Student: How does an antibody grip a helical surface where acidic and basic side chains lie among hydrophobic ones? The target is phasin from Hyphomicrobiales.

Target: MADKTAFEIPEPMRTFADKSVDQAKKAFDDFMTATVKAIDKAETSAKSLQSGTQDLNRQAIGFVEENVAATFEFAQKLVRAKTIEEFGELQKEFLAKQAEAVRGQSQNLTEMMGRVASDAATKAKG

Starting Fv: VH: QVQLVQSGAEVKKPGASVKVSCKASGYVSYLAYFHWVRQAPGQGLEWMGWISYGLGKTNFAQIFQGRVTLTRDTSISTAYMDLNRLKSDDTAVYYCARDSPKYSSRSYLRLAVWGAGTTVTVSS VL: DIQMTQSPSSLSASVGDRVTITCQASQDISDYLNWYQQQPGKAPKLLIYDASKLQTGVPSRFSGSGSGTDFTFTISSLQPEDIGTYYCQQSGDPLTFGGGTKLEIK

Tutor: It has to reconcile charge with shape. Every structure and binding effect here is computed from modelled interfaces, not measured. Numbering runs sequentially along each chain. Binder residues carry VH or VL, and the rest are the target's. The baseline is the best design so far.

Student: Tell me if arginine in place of VH Tyr27, in CDR-H1, compromises binding.

Tutor: It doesn't; predicted binding strengthens greatly. Tyrosine hydrogen-bonds to Glu65 and rests against it and Ala69. Arginine keeps that packing and forms salt bridges with Asp29 and Glu65, so positive charge seems to suit this acidic patch. This becomes the baseline.

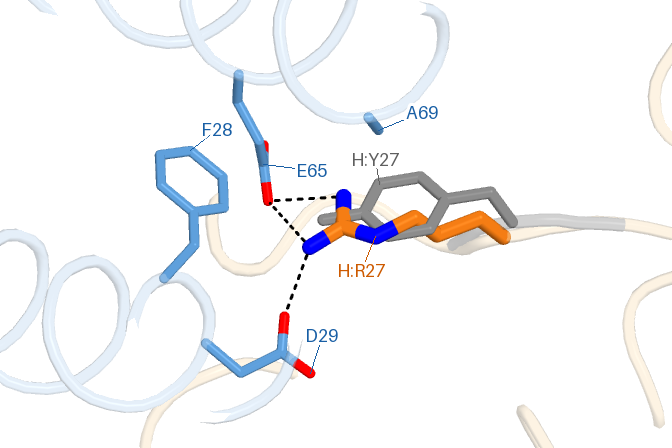
Arginine in place of VH Tyr27 near Asp29, Glu65 and Ala69, with the old side chain gray, the new orange and target residues blue. Dashes in these pictures mark polar contacts in a single prediction; the discussion ignores those that don't recur across predictions.

Student: Do tyrosine in place of VH Leu31, phenylalanine in place of VH Tyr103 and glutamate in place of VH Ser105 make the binder stickier?

Tutor: No, far less sticky in the prediction, with no reliable pose to inspect. In the baseline, VH Leu31 nestles against Val36, Arg58 and Ile61, while in CDR-H3, VH Tyr103 hydrogen-bonds to Glu66 and VH Ser105 to Asp55. Glutamate beside Asp55 could be repelled, though no single replacement can be blamed.

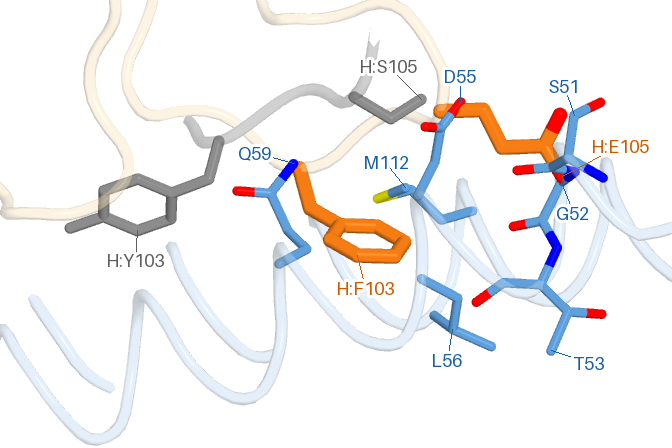
Phenylalanine at VH 103 and glutamate at VH 105, overlaid on the earlier pose near Asp55, Gln59 and Met112.

Student: What's the outcome of asparagine in place of VH Tyr30, histidine in place of VH Gly54 and proline in place of VH Leu55?

Tutor: A large predicted reduction, and the pose is uncertain. VH Tyr30 normally covers Asp29 and Met32. In CDR-H2, VH Gly54 grazes Thr33 and VH Leu55 lies along Val36, Lys37 and Asp40. The variant may sacrifice that packing or distort the loop.

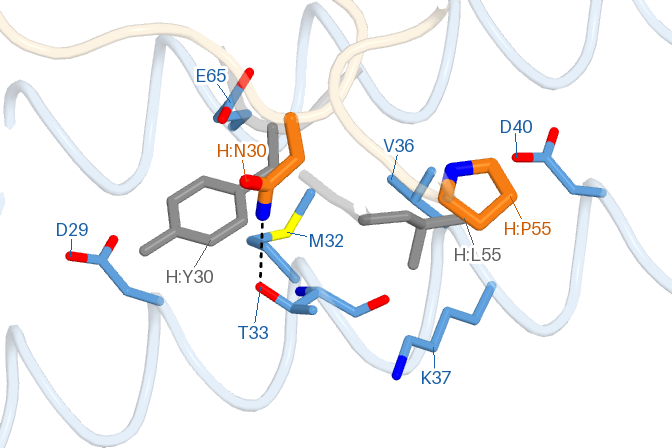
Asparagine at VH 30 and proline at VH 55, with Asp29, Met32, Val36 and Asp40.

Student: In which direction do aspartate in place of VH Arg27, histidine in place of VH Pro101 and tryptophan in place of VH Tyr103 push binding?

Tutor: Sharply downward, the model predicts, without settling on a pose. Aspartate would bring negative charge to Asp29 and Glu65, a plausible cause. Tryptophan could also disturb the contacts with Gln59, Gly62 and Glu66, whereas the proline has no lasting contact to lose.

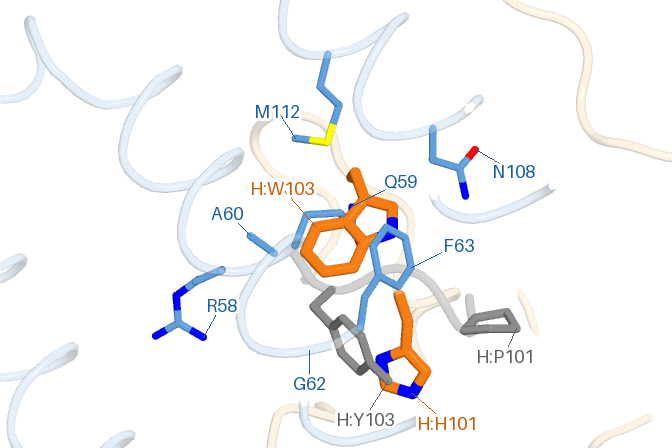
Histidine at VH 101 and tryptophan at VH 103, overlaid on the earlier pose near Gln59, Gly62 and Met112.

Student: Does arginine in place of VH Ser105 weaken the interaction?

Tutor: Yes, the predicted interaction weakens. Arginine reaches Asp119 for a salt bridge but gives up serine's hydrogen bonds to Asp55, and VH Leu31 leaves Arg58. In this setting the bridge apparently doesn't repay those losses.

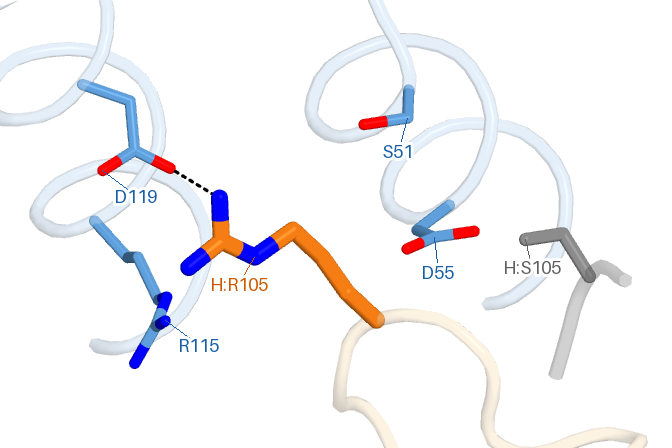
Arginine in place of VH Ser105 near Asp55, Arg115 and Asp119, with the old binder overlaid on the new pose.

Student: Tell me if histidine in place of VH Ser29, tryptophan in place of VH Tyr30 and leucine in place of VH Ser107 compromise binding.

Tutor: Yes, predicted binding is compromised. Tryptophan extends the packing to Thr33 and Val36, and leucine leans on Ser51. But histidine trades serine's hydrogen bond with Glu65 for one to the Gly62 backbone, and VH Lys102 leaves Asn108. Those losses may outweigh the added surface.

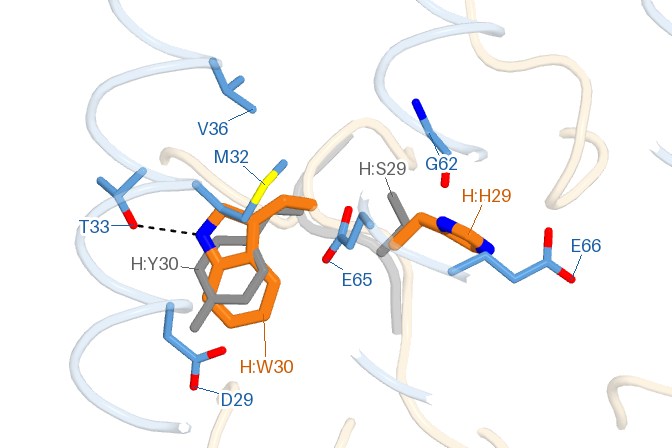
Histidine at VH 29 and tryptophan at VH 30, with Thr33, Val36, Gly62 and Glu65.

Student: Do tyrosine in place of VH Arg27, phenylalanine in place of VH Tyr30 and lysine in place of VH Ser107 make it stickier?

Tutor: No, it is modelled as less sticky. Phenylalanine preserves the old contacts and lysine gains a hydrogen bond to Ser51. The likeliest cost is losing the salt bridges to Asp29 and Glu65, which reverses the first replacement.

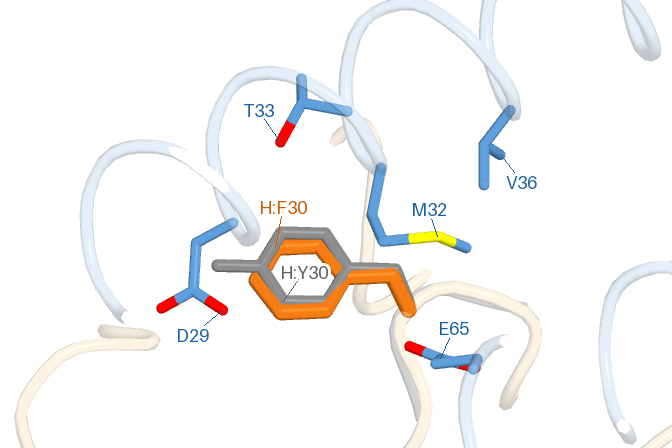
Phenylalanine in place of VH Tyr30, with Asp29, Met32 and Glu65.

Student: What's the outcome of phenylalanine in place of VH Tyr30, lysine in place of VH Pro101 and arginine in place of VH Ser104?

Tutor: A predicted improvement, and all three enter the baseline. Phenylalanine still covers Asp29 and Met32, so the hydroxyl looks dispensable. Lysine only brushes Gln59 and Glu66. Arginine turns a glancing contact with Asp55 into a salt bridge, which may outweigh a lost hydrogen bond from VH Ser105 and some lost packing, though its effect isn't isolated.

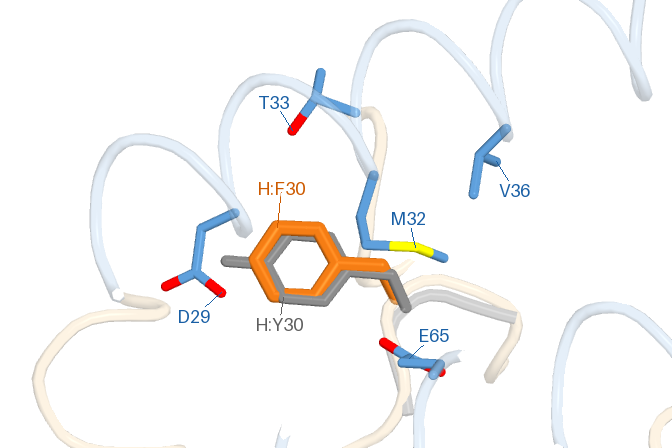
Phenylalanine in place of VH Tyr30, with Asp29, Met32, Thr33 and Glu65.

Student: In which direction do proline in place of VH Phe30, methionine in place of VH Lys102 and isoleucine in place of VH Arg104 push binding?

Tutor: Steeply downward in the prediction, with no dependable pose. Proline lacks both the aromatic ring and a backbone NH, so it could disrupt the packing and the backbone hydrogen bond to Glu65. Isoleucine cannot form a salt bridge with Asp55, and methionine removes another positive charge.

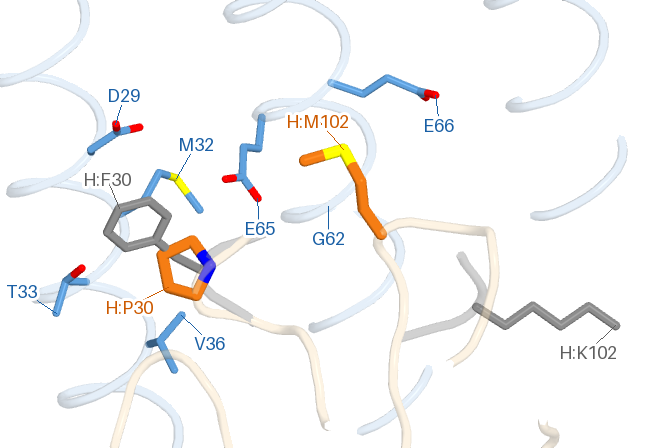
Proline at VH 30 and methionine at VH 102, with Met32, Gly62, Glu65 and Glu66.

Student: Do arginine in place of VH Ser105, lysine in place of VH Ser107 and glutamine in place of VH Arg110 weaken the interaction?

Tutor: No, the predicted interaction tightens, and the baseline takes all three. This time VH Arg105 forms its salt bridge with Asp55, despite lying near Arg115. VH 107 and 110 make no sustained contact before or after. VH Lys101 and VH Lys102 gain backbone hydrogen bonds to Gln59, while VH Tyr103 moves off it. The loop seems to resettle, which may explain why a replacement that loses alone works in this company.

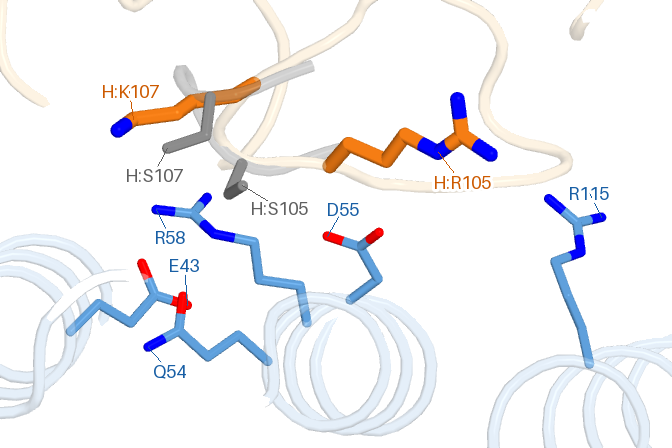
Arginine at VH 105 and lysine at VH 107, with Glu43, Asp55, Arg58 and Arg115.

Student: Tell me if isoleucine in place of VH Leu31 compromises binding.

Tutor: Yes, predicted binding suffers. Leucine fits against Val36, Arg58 and Ile61, whereas isoleucine meets only Gly62, and VH Arg104 loses its packing on Arg58 and Gly62. Both isomers are hydrophobic, so branching nearer the backbone probably spoils the fit.

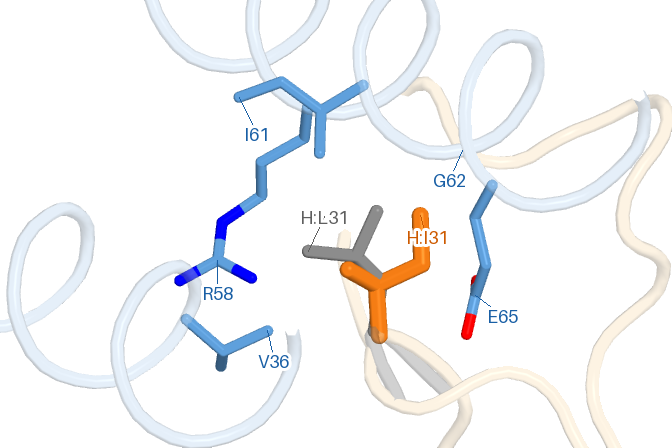
Isoleucine in place of VH Leu31, with Val36, Arg58, Ile61 and Gly62.

Student: Do histidine in place of VH Phe30, methionine in place of VH Leu55 and leucine in place of VH Lys102 make it stickier?

Tutor: No, less sticky by the model's reckoning. Histidine and methionine keep the old packing, and histidine adds a hydrogen bond to Glu65. However, VH 102 loses its backbone hydrogen bonds to Gln59 and Asn108, and VH Arg27 its bridge to Asp29, which may explain the decline.

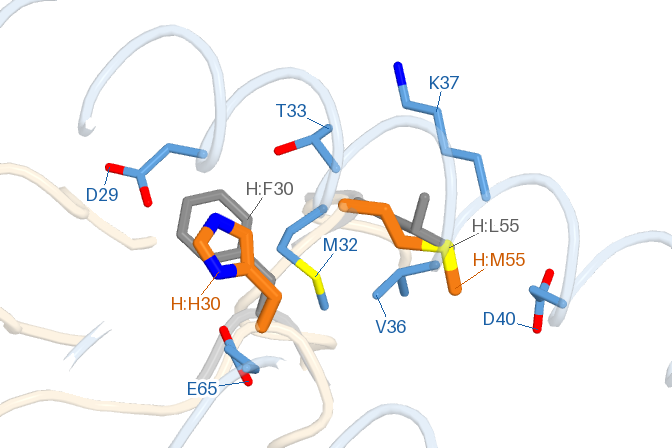
Histidine at VH 30 and methionine at VH 55, with Met32, Val36, Asp40 and Glu65.

Student: What's the outcome of tyrosine in place of VH Arg27, asparagine in place of VH Gly54 and glutamate in place of VL Lys53?

Tutor: A large predicted reduction. In CDR-L2, glutamate might have relieved the repulsion between VL Lys53 and Arg115, but no trustworthy pose emerges to show it. Tyrosine forfeits arginine's salt bridges, and asparagine may strain the loop at glycine's position.

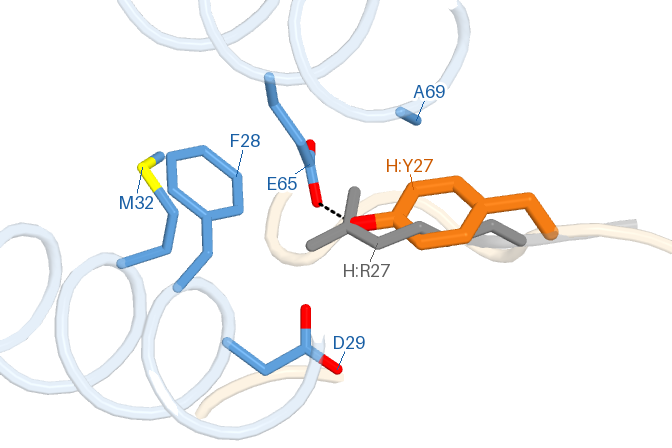
Tyrosine in place of VH Arg27, with Phe28, Asp29, Glu65 and Ala69.

Student: In which direction do leucine in place of VH Arg27, valine in place of VH Phe30 and serine in place of VL Asp50 push binding?

Tutor: Far downward, as predicted. Leucine merely grazes Ala69, valine keeps Met32 and gains Val36 but leaves Asp29 and Thr33, and serine reduces a salt bridge with Arg115 to a hydrogen bond. Losing charge pairs on both chains probably contributes.

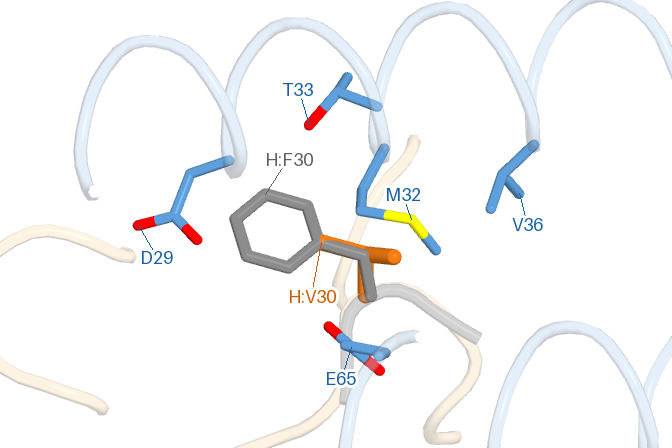
Valine in place of VH Phe30, with Asp29, Met32, Thr33 and Val36.

Student: Which design is best overall?

Tutor: The one carrying VH Arg27, Phe30, Lys101, Arg104, Arg105, Lys107 and Gln110. Its modelled interface is confident, and its predicted binding far exceeds that of the start.

Final Fv: VH: QVQLVQSGAEVKKPGASVKVSCKASGRVSFLAYFHWVRQAPGQGLEWMGWISYGLGKTNFAQIFQGRVTLTRDTSISTAYMDLNRLKSDDTAVYYCARDSKKYRRRKYLQLAVWGAGTTVTVSS VL: DIQMTQSPSSLSASVGDRVTITCQASQDISDYLNWYQQQPGKAPKLLIYDASKLQTGVPSRFSGSGSGTDFTFTISSLQPEDIGTYYCQQSGDPLTFGGGTKLEIK

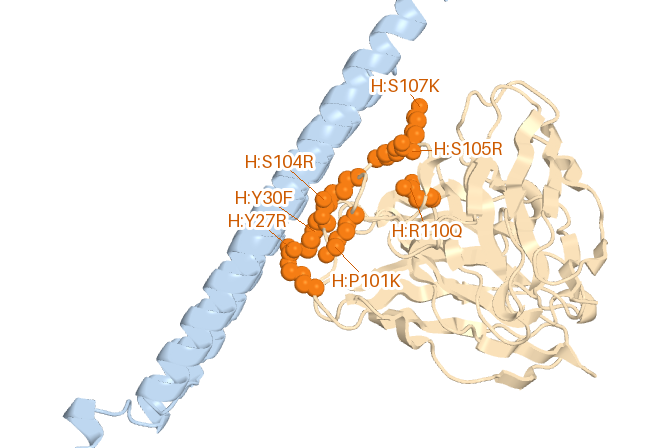
The whole final complex, with the target pale blue, the binder pale orange and side chains that differ from the start as orange spheres.

Student: So what does this target want?

Tutor: The predictions favor positive charge facing its acids, most clearly VH Arg27 at Asp29 and Glu65. In the final model, VH Arg104 pairs with Glu66, VH Arg105 with Asp55, VH Arg106 with Asp40 and Glu43, and VH Lys57 with Asp40. VL Asp50 supplies the opposite charge for Arg115.

They also favor phenylalanine or tyrosine at VH 30 over Met32, leucines at VH 31 and 55 around Val36, and CDR-H3 backbone hydrogen bonds to Gln59. They argue against removing the charge at VH 27 or putting isoleucine at VH 31 and, less certainly because replacements come together, against acids facing acids or prolines at VH 30 and 55. Added charge or bulk seems to pay only when the surrounding loop accommodates it.